# A minibinder on the helical face of a DUF305 protein

The surface we are looking at belongs to a bacterial DUF305 domain-containing protein. Two helices and the loop between them present a strip of nonpolar and small polar side chains, bordered by charges. A 65-residue minibinder lays two helices of its own across it.

The target: MKRPAPTRRAGGGALALIAAAACARAVGPQAGLAPAAHAAADSGRPGYTAADVHFMAGMIVHHAQAVLIAGWAPAHGASPALRALCERIVVGQRDEIAVMQRWLRERHELVPDVDPRGHTMPGMDHPMLMPGMLTSVQLAQLDSARGPEFDRLFLTFMIQHHRGALTMVRDLVDTPGAARDGPLFQIASDVSADQTAEIDRMARMLDDLSQPPQRSPQ

The starting binder: MMGYITEEDFEEQFKKFIRIIKWHIRKIKEAKADPNGAEAEKFFKEQLELQIKHLEMFIKMYEEQ

The predicted pose of the binder on its target:
């Protein structure tokens, strides 16, 4: 039943070119950055801000890239340990994407279009300017890698990607008035804790790959 | 999800923040003991500061509801 096999869509490492080829179709409103917050003060609770909408929309796209590349692990010959990590990333971050999409939809804010096979926005030959996002060159490099080289590149790039998510959370909470919405605060705090723990785990796995060969059975 | 925060919800989430903060403190100590740990030490100190800020924001939300 799992039909979005990223390797099949990528077809021989052409993932970056697919992003360029899709520019003829408008799939996401880049001009749809939300205006000032819509919540009314007479609701009796803190509203939300443009920074909140920007964070949710950006994190959806950011997560979608993580889901895309984590989904490559089986077909690219990732180690059993890395495949297990990637399965958890795909499940957890898909669930978070759905929560963030619902948050925007319930507030009548624009929801970024994300393709389960990897979101490609028309006219985006360069990466979105979000911290830690993989460039088209990095995506192609990763998509071309197999076995132990896939493991090394994935861990390197996903650590970069997760550090970017932490930057986005820090930028949000440092913005005056932002993150006062309870559900959004919960997402931001969970992301910061979970991504930090995942970076620690991935850094250890990457260090293990840098060790001299030990002829380990695993 | 985080509408009105009951006393029980507050206590549960507060304990979670404390566990996360303790985890970061342990990672900082481990990094200090590692000859190659300077970058990791800096990283976990930065994330500890962020977690403390999350806790402070959570407490403020509870107090102001």
């Amino acid at each position: 039943m799992k039909r979005p096999a990223p390797t099949r869509r990528a077809g021989g490492g052409a993932l970056a070119l697919i992003a360029a080829a899709a520019c003829a179709r408008a799939v996401g409103p880049q001009a749809g950055l939300a205006p000032a917050a819509h919540a009314a003060a007479d609701s009796g609770r803190p509203g939300y801000t443009a920074a909140d909408v920007h964070f949710m929309a950006g994190m959806i796209v950011h997560h979608a890239q993580a889901v895309l590349i984590a989904g490559w692990a089986p077909a690219h010959g990732a180690s059993p340990a890395l495949r297990a990590l990637c399965e958890r990333i795909v499940v957890g971050q898909r669930d978070e994407i759905a929560v963030m999409q619902r948050w925007l939809r319930e507030r009548h804010e624009l929801v970024p279009d994300v393709d389960p096979r990897g979101h490609t926005m028309p006219g985006m030959d360069h990466p979105m300017l979000m911290p830690g996002m993989l460039t088209s060159v990095q995506l192609a490099q990763l998509d071309s890698a197999r076995g132990p080289e896939f493991d090394r590149l994935f861990l390197t790039f996903m650590i970069q990607h997760h550090r970017g998510a932490l930057t986005m959370v820090r930028d949000l909470v440092d913005t005056p008035g932002a993150a006062r919405d309870g559900p959004l605060f919960q997402i931001a705090s969970d992301v910061s804790a979970d991504q930090t723990a995942e970076i620690d785990r991935m850094a250890r796995m990457l260090d293990d790959l840098s060790q001299p060969p030990q002829r380990s059975p695993q | 999800m985080m509408g009105y925060i009951t006393e029980e919800d507050f206590e549960e989430q507060f304990k979670k923040f404390i566990r996360i903060i303790k985890w970061h403190i342990r990672k900082i100590k481990e990094a200090k003991a590692d000859p190659n740990g300077a970058e990791a030490e800096k990283f976990f100190k930065e994330q500890l500061e962020l977690q403390i800020k999350h806790l402070e924001m959570f407490i403020k939300m509870y107090e102001e509801q």

At one end of the strip, the target's F185 is surrounded by the binder's F17, H54, M57, F58 and M61. The target's S189, S192 and A193 line the middle. At the other end, its L166 and T196 meet the binder's F43 and Q47.

All structures and binding effects here are computed, not measured, and may be mistaken. Each design is made from the best so far, the parent, and compared with it. Substitutions always refer to the binder.

## 1. F58V

F58V is computed to be strongly unfavorable. In the parent, this ring on the binder's second helix rests against the target's F185. Valine is shorter and less suited to a helix, so it may leave a gap there. The design has no reliable placement on the target, so we cannot check, and we keep the parent.

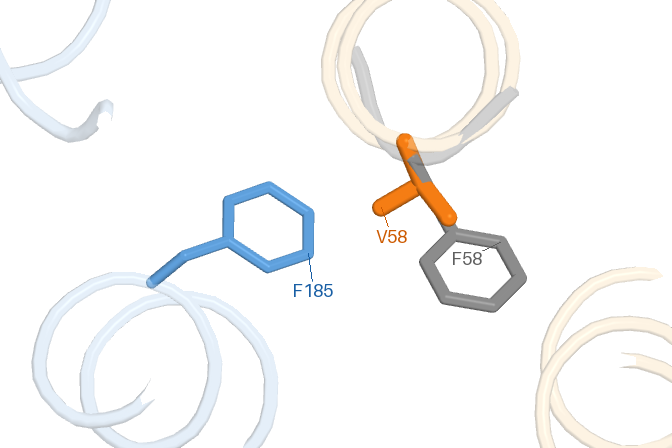
F58V beside the target's F185, with the old side chain in gray, the new one in orange and the target in blue. The close-ups each come from a single predicted structure, whose polar contacts are dashed; a bond that most other predictions lack is treated as absent in the text.

## 2. Q47K

For Q47K, the computed effect is also very unfavorable. This second-helix glutamine lies against the target's L166 and T196 and hydrogen-bonds to its R170. No dependable pose emerges with lysine, but a positive charge beside that arginine is a plausible source of trouble. Glutamine stays.

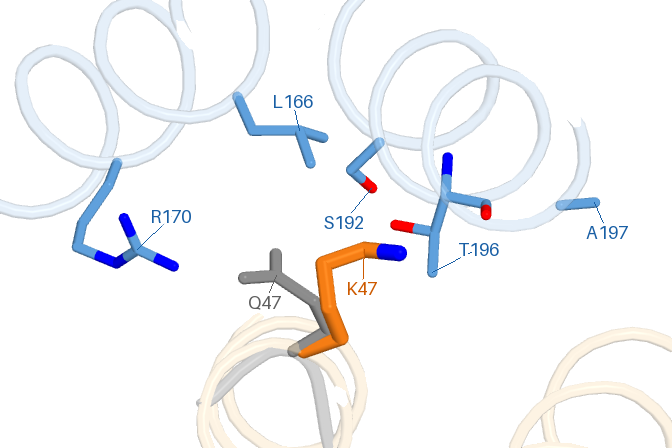
Q47K laid onto the parent's pose, near the target's L166, R170 and T196.

## 3. K16M

On the first helix, K16M is computed to be highly unfavorable and is dropped. The lysine forms a salt bridge with the target's D190. Methionine has similar reach but no charge, which suggests that the bridge matters, although the new binding arrangement is too uncertain to inspect.

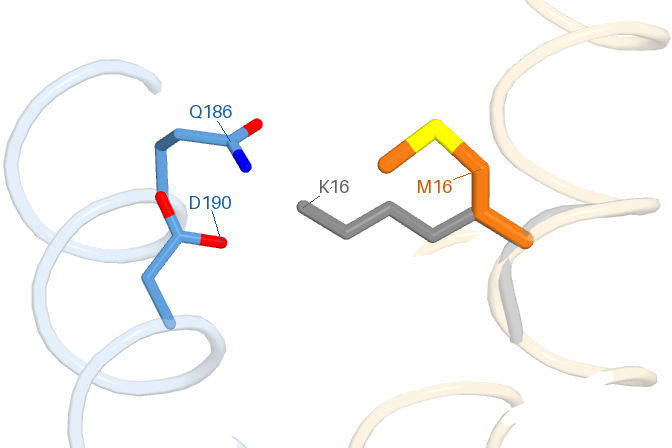
K16M on the parent's pose, with the target's Q186 and D190.

## 4. M2I/F44V/H54N

Together, M2I/F44V/H54N are computed to be unfavorable by a wide margin. The binder's M2, in its opening loop, only grazes the target. On the second helix, F44 covers the target's T196 and D200, while H54 meets its F185 and S189 and hydrogen-bonds to its S192. Shrinking both could loosen two parts of the interface, but with three substitutions and no trustworthy pose, we cannot assign blame. None is kept.

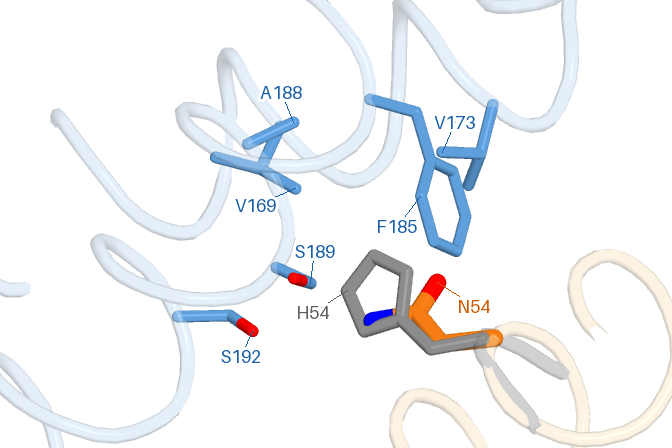
H54N overlaid on the parent's pose, among target residues including F185, S189 and S192.

## 5. H24N/Q51Y/H54S

H24N/Q51Y/H54S is computed to be unfavorable, and the parent stands. On the first helix, N24 gives up histidine's contact with the target's T196. On the second, Y51 merely brushes the target and S54 retains only the contact with its F185, so both hydrogen bonds to its S192 disappear.

The binder shifts, bringing its L50 against the target's V173 while its K53 loses a hydrogen bond to that residue's backbone. The new packing may be too little to repay these losses.

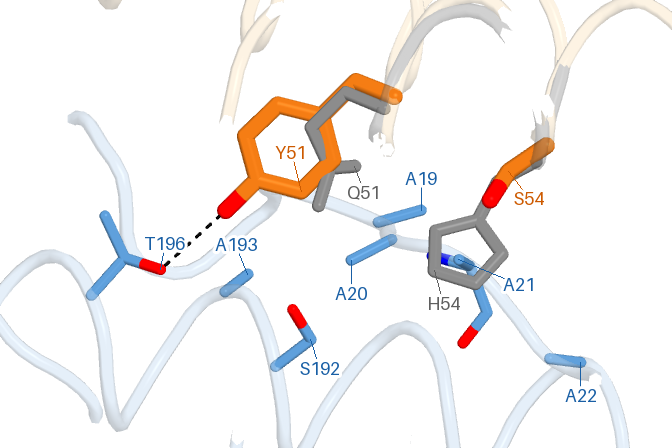
H54S and Q51Y in the new pose, with the target's S192, A193, T196 and A19 to A22.

## 6. M2D/K16Y/F58L

The computed result for M2D/K16Y/F58L is strongly unfavorable, so all three are discarded. The binder gains a charge in its loop, loses the charge that pairs with the target's D190, and loses a ring beside the target's F185. Either loss could matter, but the design finds no convincing pose, and we cannot separate them.

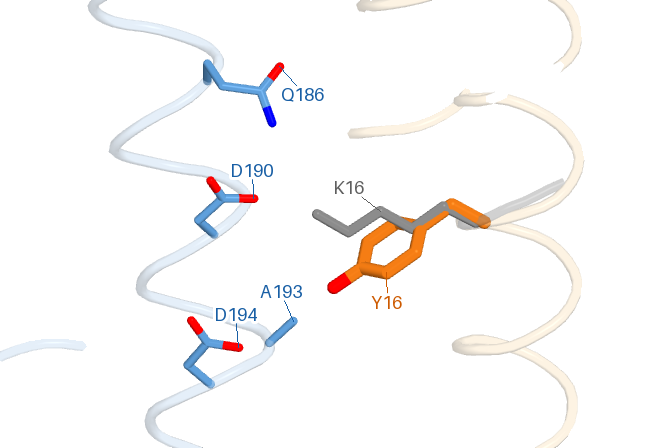
K16Y placed on the parent's pose, near the target's Q186, D190, A193 and D194.

## 7. Q13H/H24S/Q47R

Q13H/H24S/Q47R is likewise computed to be very unfavorable. On the first helix, Q13 hardly reaches the target's Q186, whereas H24 leans on its T196, which serine may be too short to do. Arginine at 47, like lysine earlier, would put a positive charge near the target's R170. Without a reliable pose these remain inferences, and the parent is unchanged.

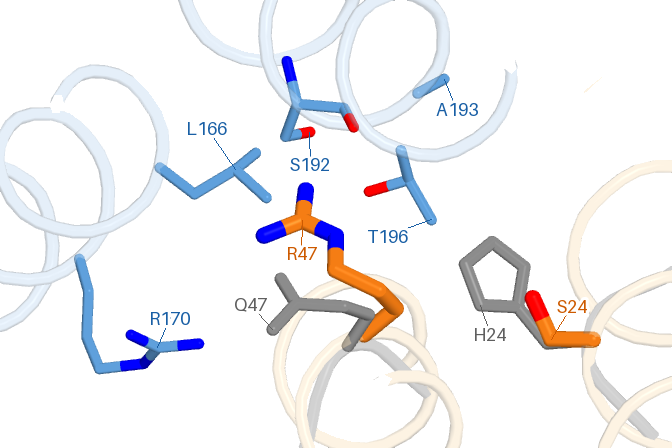
Q47R and H24S on the parent's pose, with target residues including L166, R170 and T196.

## 8. K16Y

K16Y alone is computed to be strongly unfavorable, so it needs no help from its earlier companions to do harm. Again the placement is uncertain. Neither tyrosine nor methionine can form a salt bridge with the target's D190, which points to charge as the useful feature. We keep lysine.

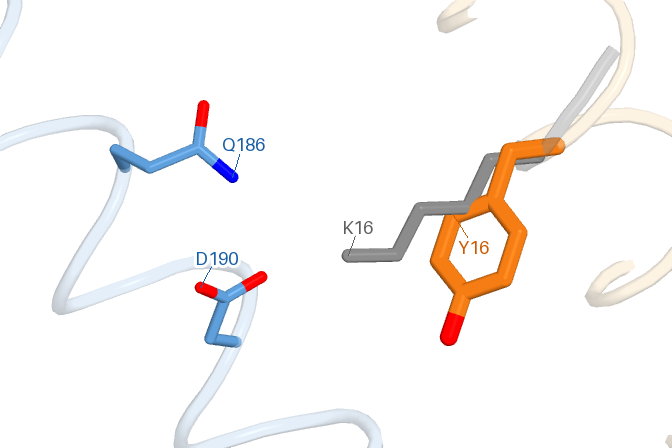
The single substitution K16Y on the parent's pose, beside the target's Q186 and D190.

## 9. M2D/F58T/M61W

M2D/F58T/M61W has a large unfavorable computed effect and is set aside. Besides the loop substitution, it alters two neighbors of the target's F185, making one small and polar and the other bulkier. That may disrupt the fit around the ring, though no dependable pose shows how.

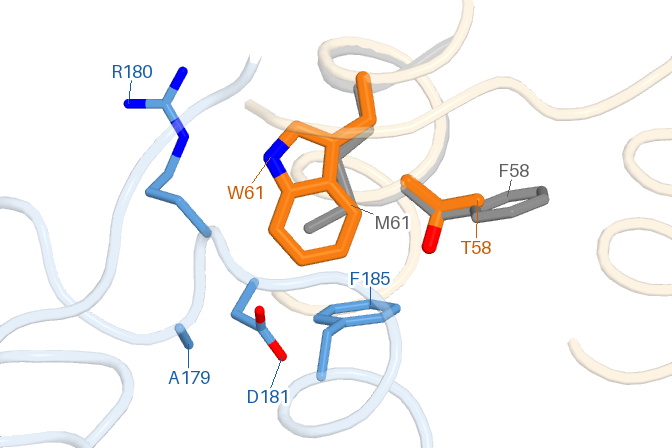
M61W and F58T on the parent's pose, with the target's A179, R180, D181 and F185.

## 10. W23F

W23F is computed to be favorable, and this design becomes the parent. The first-helix tryptophan lies across the target's T196, A197 and D200, and phenylalanine keeps the last two. As the pose shifts, the binder's K27 settles against the target's D200, already its salt-bridge partner, and the binder's F17 leaves the target's S189. The smaller ring may let the helix seat more comfortably, although the contacts alone do not clearly explain the gain.

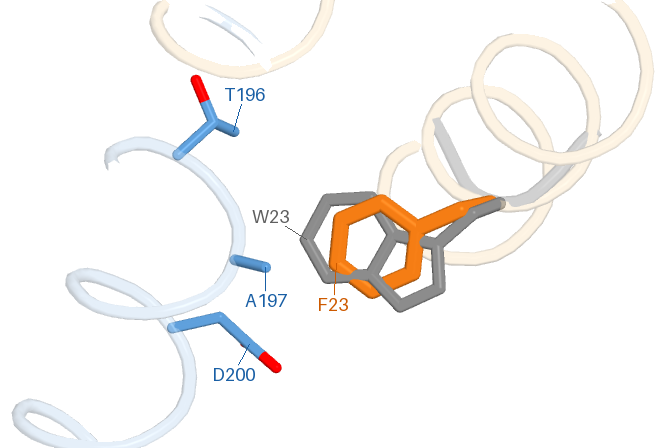
W23F in the new pose, with the target's T196, A197 and D200.

## 11. E49R

E49R is computed to be unfavorable. The second-helix glutamate only skims the target's R170, and its replacement finds no lasting contact in a shifted pose. Reversing the charge may turn attraction into repulsion, since charges act even without close packing. Glutamate remains.

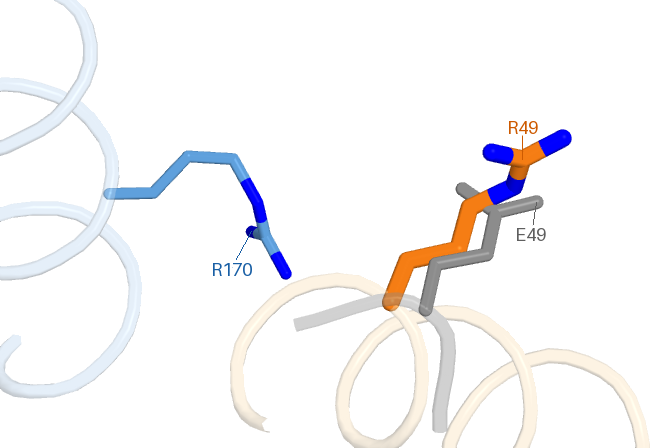
E49R and the target's R170.

## 12. M1F/G3Y/H24S

With M1F/G3Y/H24S, the computed change is very unfavorable. In the binder's loop, F1 reaches the target's own M1, and Y3 grazes its G182, P183 and Q186. On the first helix, S24 makes no stable contact.

The binder moves, and its F10 and F17 pick up the target's L15 and S189, respectively. However, its F43 comes off the target's T196, and its Q51 loses the hydrogen bond to the target's S192. The added contacts apparently fail to offset a disturbed center, and we keep the parent.

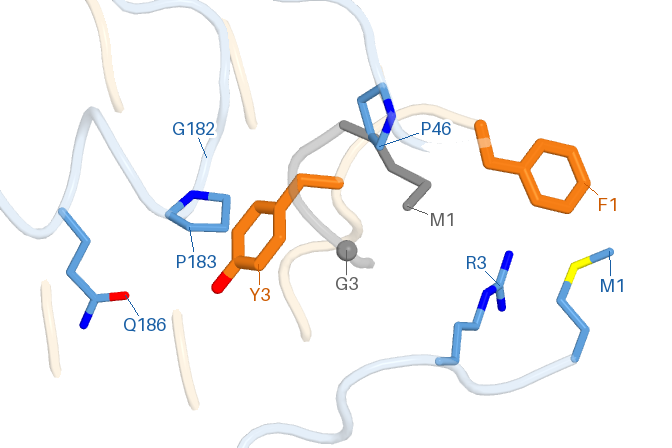
M1F and G3Y in the new pose, with target residues including M1, G182, P183 and Q186.

## 13. F17W

F17W is computed to be unfavorable and is not retained. On the first helix, tryptophan keeps the contact with the target's F185 and adds its S189, but the pose shifts and the binder's L50 leaves the target's V169. Extra bulk on one helix may unseat the other.

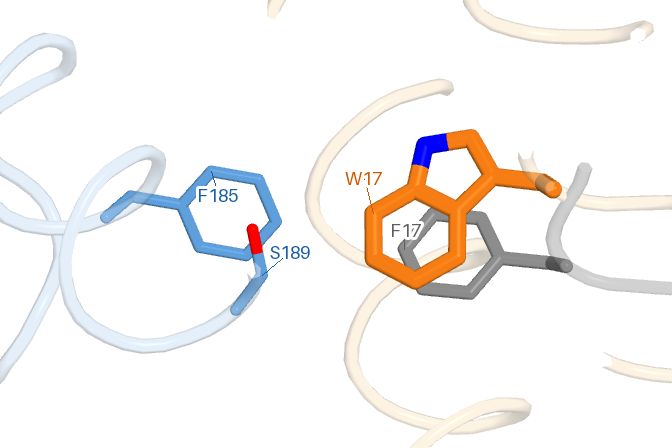
F17W against the target's F185 and S189.

## 14. Q51M/H54L/M61R

Q51M/H54L/M61R is computed to be strongly favorable, and all three join W23F in the new parent. The binder's M51 now packs against the target's S192, where glutamine made a hydrogen bond. L54 stays on the target's F185 but gives up its S189 and S192. R61 trades methionine's packing for glancing contact with the target's R180, G182 and F185.

In the shifted pose, the binder's Q47 gains a hydrogen bond to the target's T196, while the binder's M57 leaves the target's A179. Burying polar groups means stripping away water, a cost that hydrogen bonds do not always repay, so nonpolar side chains may suit this patch better. No single substitution can take the credit, though.

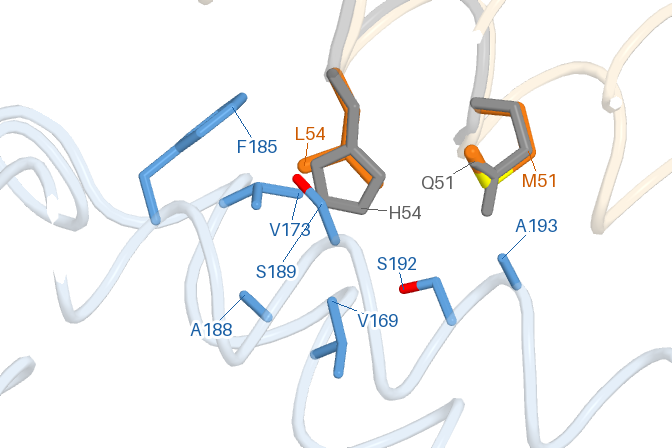
H54L and Q51M among target residues including V173, F185, S189 and S192.

## 15. Q13Y/F43L/E46Q

Q13Y/F43L/E46Q is computed to be unfavorable, so the parent stays. The binder's Y13 gains packing against the target's Q186. On the second helix, L43 holds the target's T196 and I199 but loses its R163 and L166, and Q46 drops a faint contact with its R170.

The binder shifts, gaining contacts around the target's G182 and S189, while its F23, H24 and K27 lose packing at the target's T196 and D200. One end seems to gain at the other's expense.

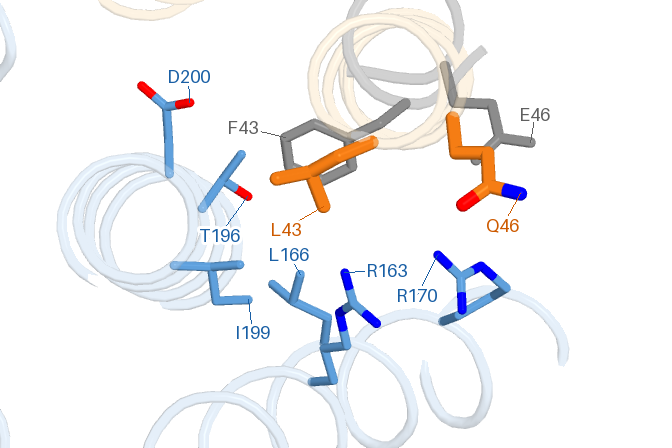
F43L and E46Q with target residues including R163, L166, R170, T196 and I199.

## What this target wants

The best design overall is design 14, carrying W23F/Q51M/H54L/M61R. It is computed to be far more favorable than the start, with a confidently predicted interface.

Its sequence: MMGYITEEDFEEQFKKFIRIIKFHIRKIKEAKADPNGAEAEKFFKEQLELMIKLLEMFIKRYEEQ

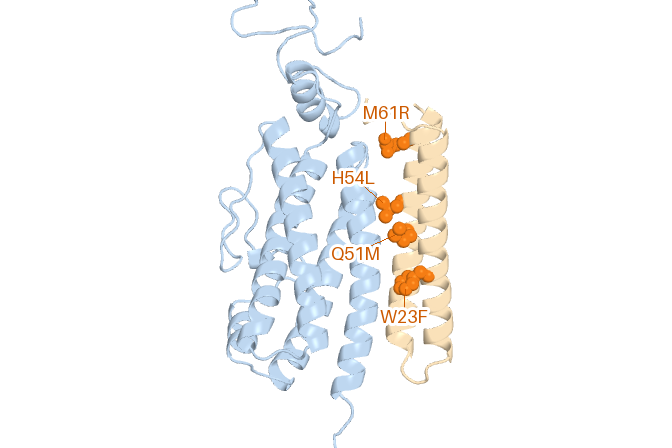
The final complex, with the target in pale blue, the binder in pale orange and the side chains that differ from the start as orange spheres.

The predictions favor a nonpolar cluster around the target's F185, made by the binder's F17, L54, M57 and F58, with M51 nearby on the target's S192. The support for M51 and L54 comes only as a set with R61.

At the other end, they favor the binder's H24, F43, F44 and neutral Q47 around the target's T196, with phenylalanine over tryptophan at 23. Along the border, the binder's K16, K27, E39 and K53 pair with the target's D190, D200, R163 and D174, respectively, although only K16 is tested by substitution.

They argue against removing the positive charge at binder position 16, introducing one at 47 or 49, shrinking F58 or enlarging F17. Above all, they favor keeping both ends of the strip seated over collecting extra contacts at its edges.